Client: My target is a bacterial type II secretion system protein E domain-containing protein from Chloroflexi bacterium RBG_13_56_8b, possibly a single domain of it.

Target sequence: MVRRICPDCSHLIEAPVVEQIAYEKETGEKKTEFIYGTGCKSCAYTGYRGRIGIFEILTMSDTIRMMIANRVSSTEIRMQALKEGMVTMMNDGMRKVKGGITTPSEVLRNAYSTG

Starting nanobody: QVQLVESGGGSVQAGGSLRLSCAASGYTSSILFTAWFRQAPGKGDERVAVIGSSGRSTNYADSVKGRFTISQDNAKNTVYLQMNSLKPEDTALYYCASRTYGYYGLGPMNWGQGTQVTVSS

In silico complex, binder last:
């Protein structure tokens, strides 16, 4: 779960370089300005109102079933899932950043919470 | 650990100009943006203008567009609000706030104490 940008105080602001780099790494797109909440009464000046989920879904392909049956490591299974086009939690989060729903800082903070 | 001090308020006739200053001290390199707010008697807070720390991102309330200009002087760690063509409706307590970016993402807002602007007809 990440916080949603408050719709009443959102503005484009040049992001810290670390957020620009993280976004480009996940999306392949260079972007220097992102939407941030600047603070208003309706968000108690936090810049955020409400929450949204970010998700990653593993599709159980025949290849992945065979890897599980052969007791292949979870790391190798994850690498195969990525090769097969699994949308990671980080990638889903950065797609929502592109849509102006949340900030890169929220997505990055949430990445520490997932294994 | 950013402290903000406003100055430049005062009384002025309608049509006049004032320049407000918001001087920042402490860990000013962590500031992501600075905003000017105003609170008129009997009204809620209004965000008047915002400037990103690079100076390239600015935004204005519709009520002040074309009359107010936000700017910064990085050498002095100071953000300015140039207020031209002032109207009695601009009478308010003006205060600045900044938001920092740190190790844990966005920090809390840091608030100044405010400077009074009074515009008489």
């Amino acid at each position: 779960m990440v916080r949603r940008i408050c719709p009443d105080c959102s503005h484009l602001i040049e992001a810290p370089v670390v957020e620009q780099i993280a976004y480009e790494k996940e999306t392949g797109e260079k972007k220097t300005e992102f939407i941030y909440g600047t603070g208003c009464k309706s968000c108690a000046y936090t810049g955020y109102r409400g929450r949204i989920g970010i998700f990653e879904i593993l599709t159980m392909s025949d290849t992945i079933r065979m890897m599980i049956a052969n007791r292949v490591s979870s790391t190798e299974i994850r690498m195969q899932a990525l090769k097969e086009g699994m949308v990671t939690m980080m990638n889903d989060g950065m797609r929502k950043v592109k849509g102006g729903i949340t900030t890169p800082s929220e997505v990055l903070r949430n990445a520490y919470s997932t294994g | 650990q950013v402290q903000l001090v406003e100055s430049g308020g005062g009384s002025v006739q309608a049509g006049g100009s004032l320049r407000l200053s918001c001087a920042a001290s402490g860990y000013t390199s962590s500031i992501l943006f600075t905003a000017w707010f105003r609170q008129a008697p009997g009204k809620g807070d209004e965000r008047v203008a915002v400037i990103g720390s690079s100076g390239r991102s600015t935004n204005y309330a519709d009520s002040v567009k074309g009359r107010f200009t936000i700017s910064q002087d990085n050498a002095k760690n100071t953000v300015y609000l140039q207020m031209n063509s002032l109207k009695p409706e601009d009478t308010a307590l003006y205060y600045c706030a900044s938001r920092t970016y740190g190790y844990y993402g966005l920090g809390p807002m840091n608030w100044g104490q405010g400077t009074q602007v009074t515009v008489s007809s």

How does the nanobody sit?

Consultant: It has no reliable placement on the target. All structures here are modeled, so every effect on binding is a prediction, not a measurement. Residues are numbered sequentially along each chain, not by an antibody scheme.

Client: What does Tyr101→Asp do in the nanobody's CDR3?

Consultant: It scores below the parent, meaning the best design so far. A short acid replaces an aromatic ring, but neither design is placed firmly enough to show why that matters.

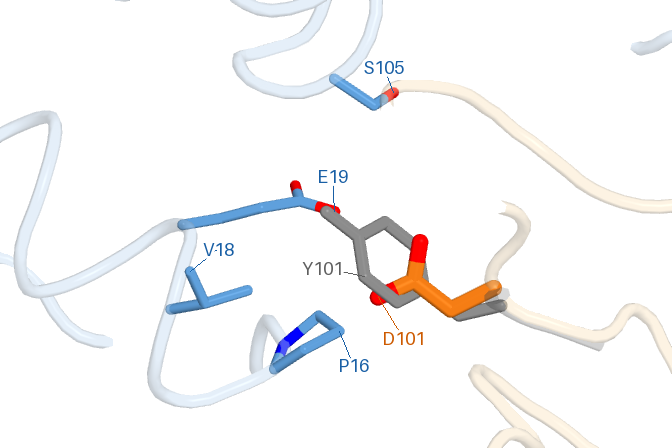
Tyr101→Asp, with the old side chain gray, the new one orange, and target Pro16, Val18, Glu19 and Ser105 blue. Here and below, any dashes link polar atoms that lie close in one sampled model; the description keeps to bonds found in a majority of the models.

Client: And Tyr104→Phe, in the same loop?

Consultant: It scores about level with the parent and is not kept. Where the tyrosine's position is uncertain, the phenylalanine rests against target Arg109. The hydroxyl seems to matter little in this background.

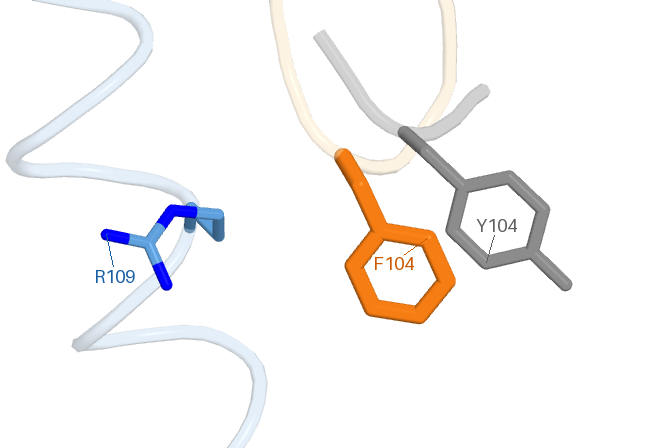
Tyr104→Phe beside target Arg109.

Client: What about Leu32→Ile in CDR1?

Consultant: This variant is a poorer predicted binder. The side chain stays hydrophobic but branches nearer the backbone, and no dependable contacts explain the drop.

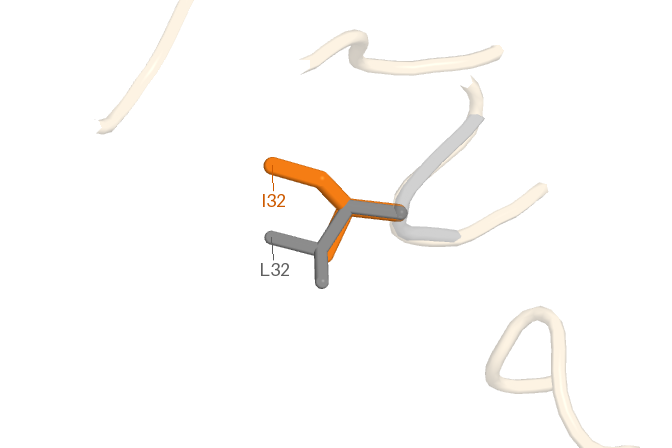
Leu32→Ile, with the old binder overlaid on the new pose and no target residue close enough to draw.

Client: Arg99→Ile in CDR3?

Consultant: It is inferior by the score. The docking stays unresolved, so losing arginine's charge and hydrogen-bond donors is only a possible cause.

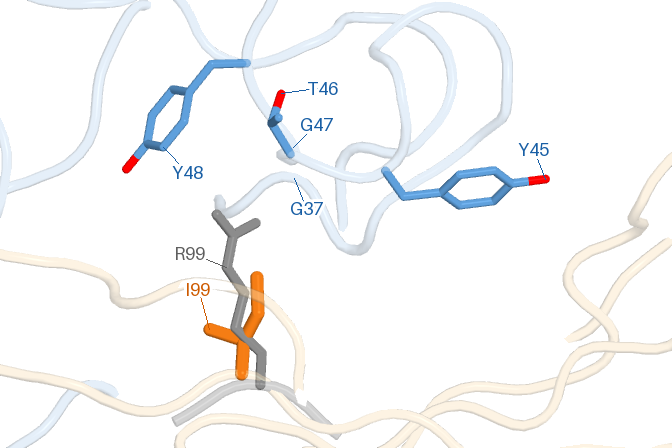
Arg99→Ile near target Gly37, Tyr45, Thr46, Gly47 and Tyr48.

Client: How does Phe33→Asn in CDR1 fare?

Consultant: It is expected to reduce affinity. A small amide offers less nonpolar surface than the ring, though neither model establishes what this position touches.

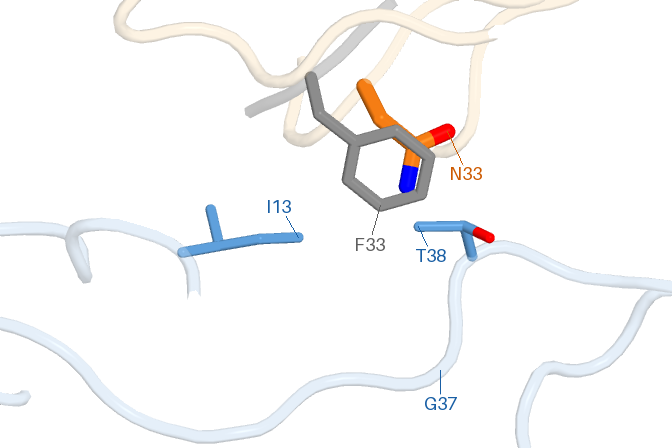
Phe33→Asn with target Ile13, Gly37 and Thr38.

Client: Back in CDR3, what about Tyr101→Leu?

Consultant: That scores below the parent, again without a clear binding geometry. With both an acid and an aliphatic residue falling short, tyrosine's ring or hydroxyl may be useful.

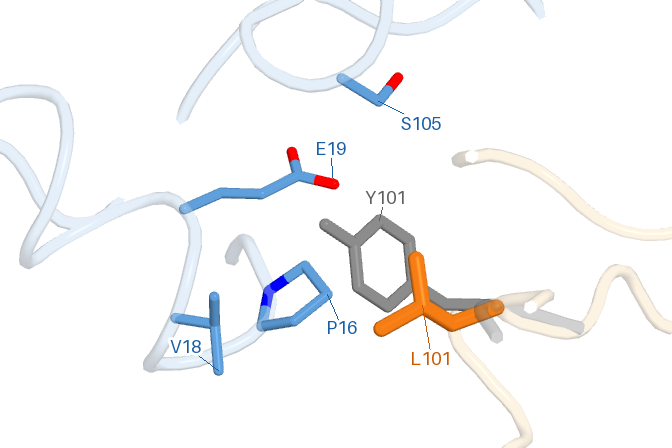
Tyr101→Leu near target Pro16, Val18, Glu19 and Ser105.

Client: And Arg99→Thr?

Consultant: It is predicted to destabilize the complex. Contacts remain uncertain, but threonine and isoleucine are both short, neutral and beta-branched, suggesting that arginine's reach or charge matters.

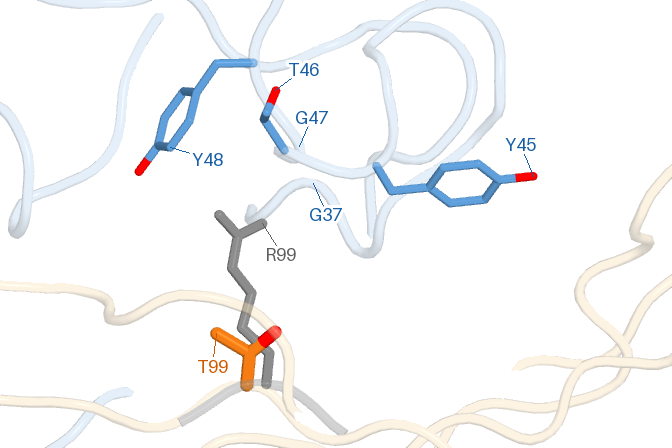
Arg99→Thr alongside target Gly37, Tyr45, Thr46, Gly47 and Tyr48.

Client: What happens with Ser54→Asn in CDR2?

Consultant: Predicted binding is essentially unchanged, and serine stays. Exchanging these small polar residues leaves the nanobody's placement unsettled.

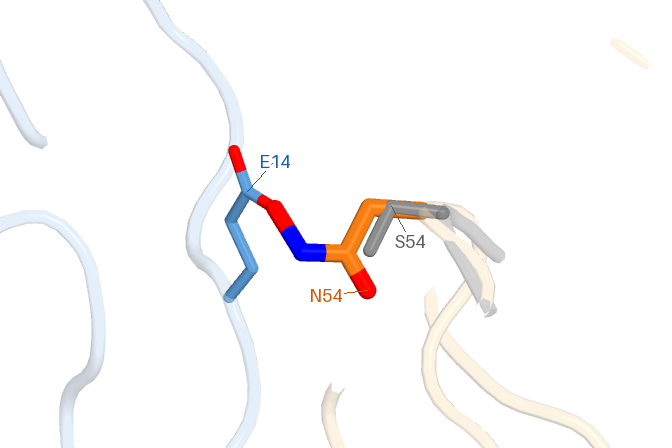
Ser54→Asn beside target Glu14.

Client: Met109→Pro in CDR3?

Consultant: It roughly ties with the parent and is not adopted. Proline restricts the backbone and makes no consistent contact with the target, while methionine's role cannot be read from the parent.

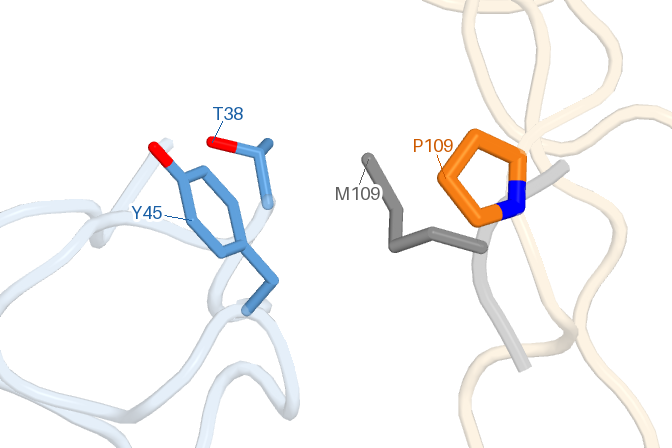
Met109→Pro near target Thr38 and Tyr45.

Client: How about Leu32→Met in CDR1?

Consultant: By the score, it is inferior. Neither hydrophobic substitute matches leucine, which hints at a preference for its shape, although no trustworthy pose confirms this.

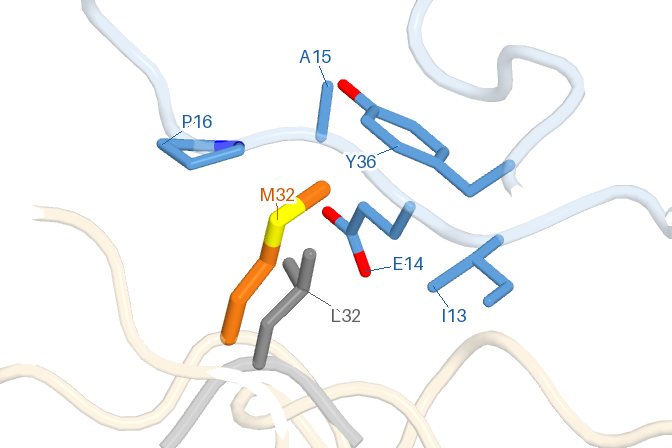
Leu32→Met with target Ile13, Glu14, Ala15, Pro16 and Tyr36.

Client: And next to it, Phe33→Arg?

Consultant: The result is a poorer predicted binder, still with no defined docking. Arginine and asparagine both put polar groups in place of a hydrophobic ring, which may be their shared cost.

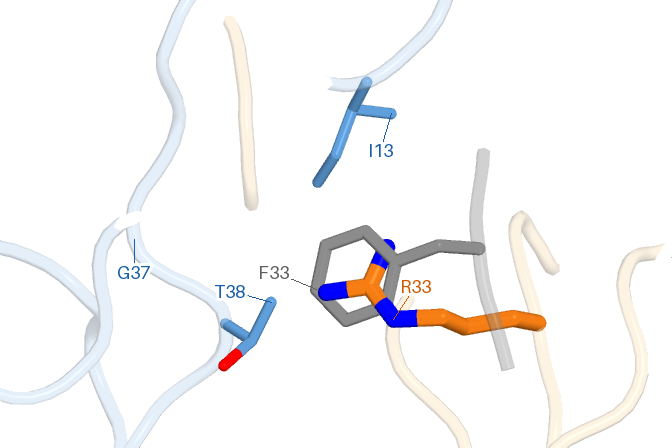
Phe33→Arg near target Ile13, Gly37 and Thr38.

Client: What does Gly105→Phe do in CDR3?

Consultant: It is predicted to stabilize the complex, and this variant becomes the parent. The nanobody now has a definable position, yet the new ring only grazes target Ser105. That hardly explains the gain; replacing a flexible glycine may help set the loop's shape.

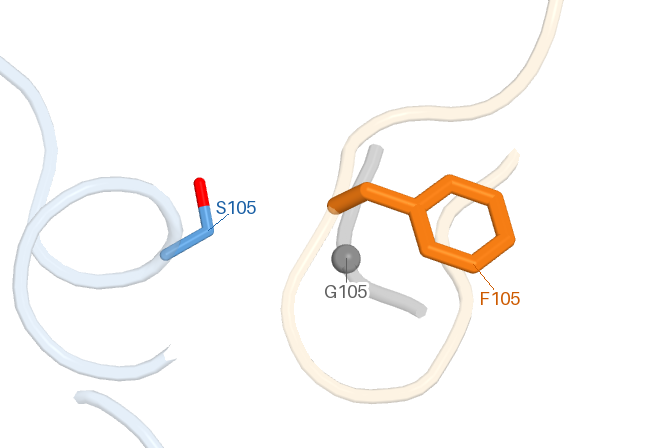
Gly105→Phe beside target Ser105.

Client: On that parent, what about Gly52→Ile in CDR2?

Consultant: It scores far below the parent. The glycine just brushes target Ile13, and with isoleucine the pose becomes unreliable again. There may be no room for a branched side chain here.

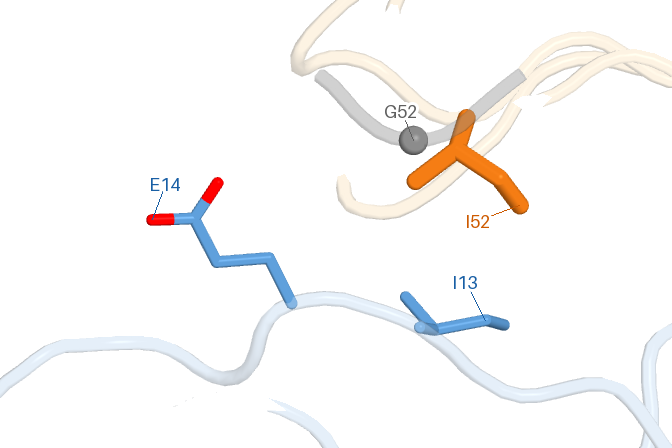
Gly52→Ile near target Ile13 and Glu14.

Client: Met109→Leu in CDR3?

Consultant: This mutation is expected to enhance affinity and is carried forward. Methionine only skims target Thr38 and Tyr45, whereas leucine nestles against Tyr45. That hydrophobic fit plausibly outweighs a lost hydrogen bond from nanobody Arg47 to the backbone of target Gly39.

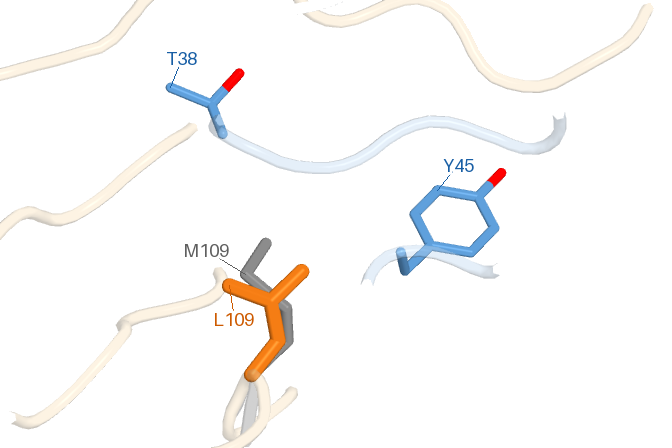
Met109→Leu with target Thr38 and Tyr45.

Client: And Tyr103→Gly, also in CDR3?

Consultant: It is superior by the score, giving a new parent. Neither residue engages the target consistently, but contacts shift elsewhere. Nanobody Arg99 gains a hydrogen bond to the backbone of target Gly37 and leans on target Thr46, and nanobody Tyr101 gains a hydrogen bond to target Glu19. Meanwhile, nanobody Leu32 loses its packing against target Pro16. Glycine may let the loop bend so that nearby residues reach their partners.

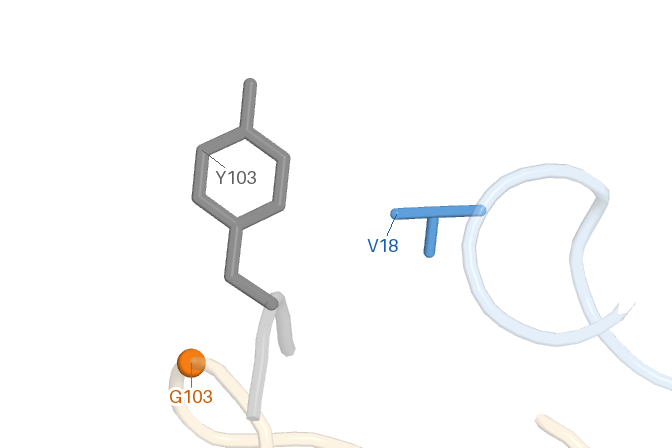
Tyr103→Gly near target Val18.

Client: How does Val50→Ile in CDR2 compare?

Consultant: It scores about the same, so valine remains. Both side chains lie against target Thr38, while nanobody Arg47 loses contact with target Cys9 in the variant. The extra carbon appears to bring no net benefit.

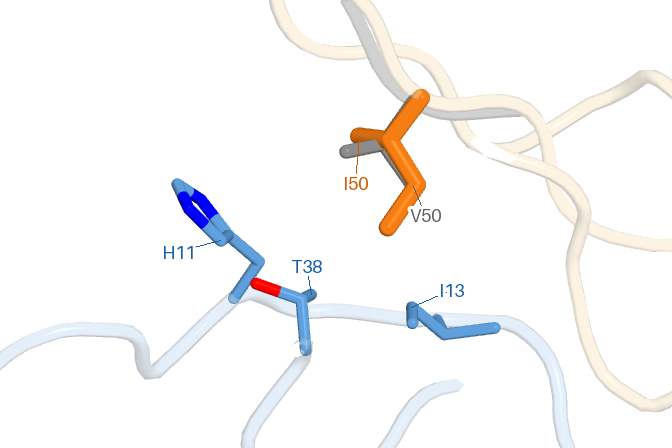
Val50→Ile alongside target His11, Ile13 and Thr38.

Client: What about Ser57→Tyr in that loop?

Consultant: It is a much poorer predicted binder. Serine sits against target Ile13 and hydrogen-bonds to target Glu33 and the backbone of target Glu14. Tyrosine trades those bonds for one to target His11, lying along His11, Leu12 and Ile13.

Although nanobody Leu32 regains target Pro16, nanobody Arg99 loses its hydrogen bonds to the target backbone at Gly37 and Thr38, along with its packing against target Thr46. The bulky ring probably shifts the nanobody enough to disturb both polar networks.

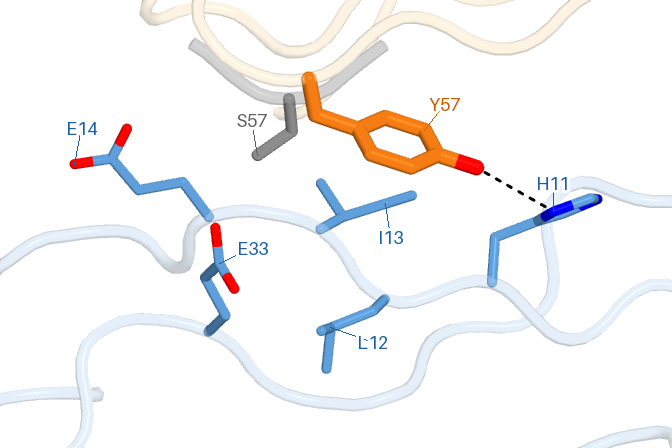
Ser57→Tyr with target His11, Leu12, Ile13, Glu14 and Glu33.

Client: Which design is best overall?

Consultant: The one carrying Tyr103→Gly + Gly105→Phe + Met109→Leu. It scores far above the start, and its interface is predicted with confidence.

Final sequence: QVQLVESGGGSVQAGGSLRLSCAASGYTSSILFTAWFRQAPGKGDERVAVIGSSGRSTNYADSVKGRFTISQDNAKNTVYLQMNSLKPEDTALYYCASRTYGGYFLGPLNWGQGTQVTVSS

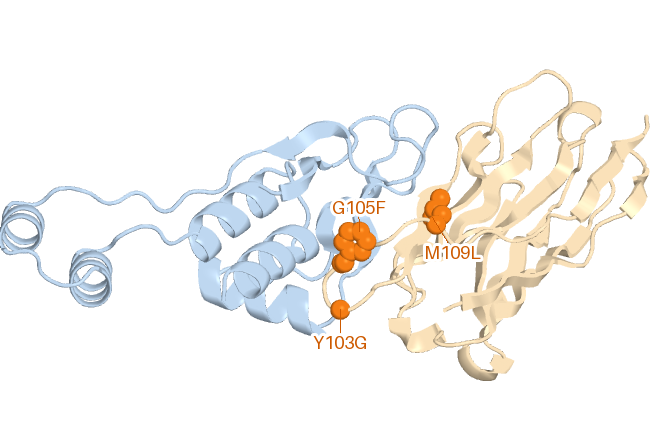
The final complex, with the target pale blue, the nanobody pale orange, and side chains that differ from the start as orange spheres.

Client: So what does this target want from a binder?

Consultant: The predictions favor a CDR3 with hydrophobic side chains to lay against the target's rings and long arginines. In the final model, nanobody Phe105 meets target Arg3 and Arg109, nanobody Tyr104 meets target Leu108, Arg109 and Tyr112, and nanobody Leu106 meets target Tyr36. Nanobody Leu109 and framework Trp111 both rest on target Tyr45.

They also favor polar anchors in that loop, apparently helped by glycine at nanobody position 103. Nanobody Arg99 has the length and donors to bond to the target backbone at Gly37, Thr38, Tyr45 and Thr46. Nanobody Tyr101 offers a ring to target Pro16 and a hydrogen bond to target Glu19.

Around target Ile13, the preference is for hydrophobic Leu32 and Phe33 in CDR1, with small Gly52 and Ser57 in CDR2. Nanobody Arg56 adds a salt bridge to target Glu14, and framework Arg47 hydrogen-bonds to target His11 and Thr38, though no variant mutates either arginine.

Above all, the predictions argue against bulk at nanobody positions 52 and 57. They also discourage replacing the nanobody's Leu32, Phe33, Arg99 or Tyr101, although that evidence comes from variants whose placement is uncertain.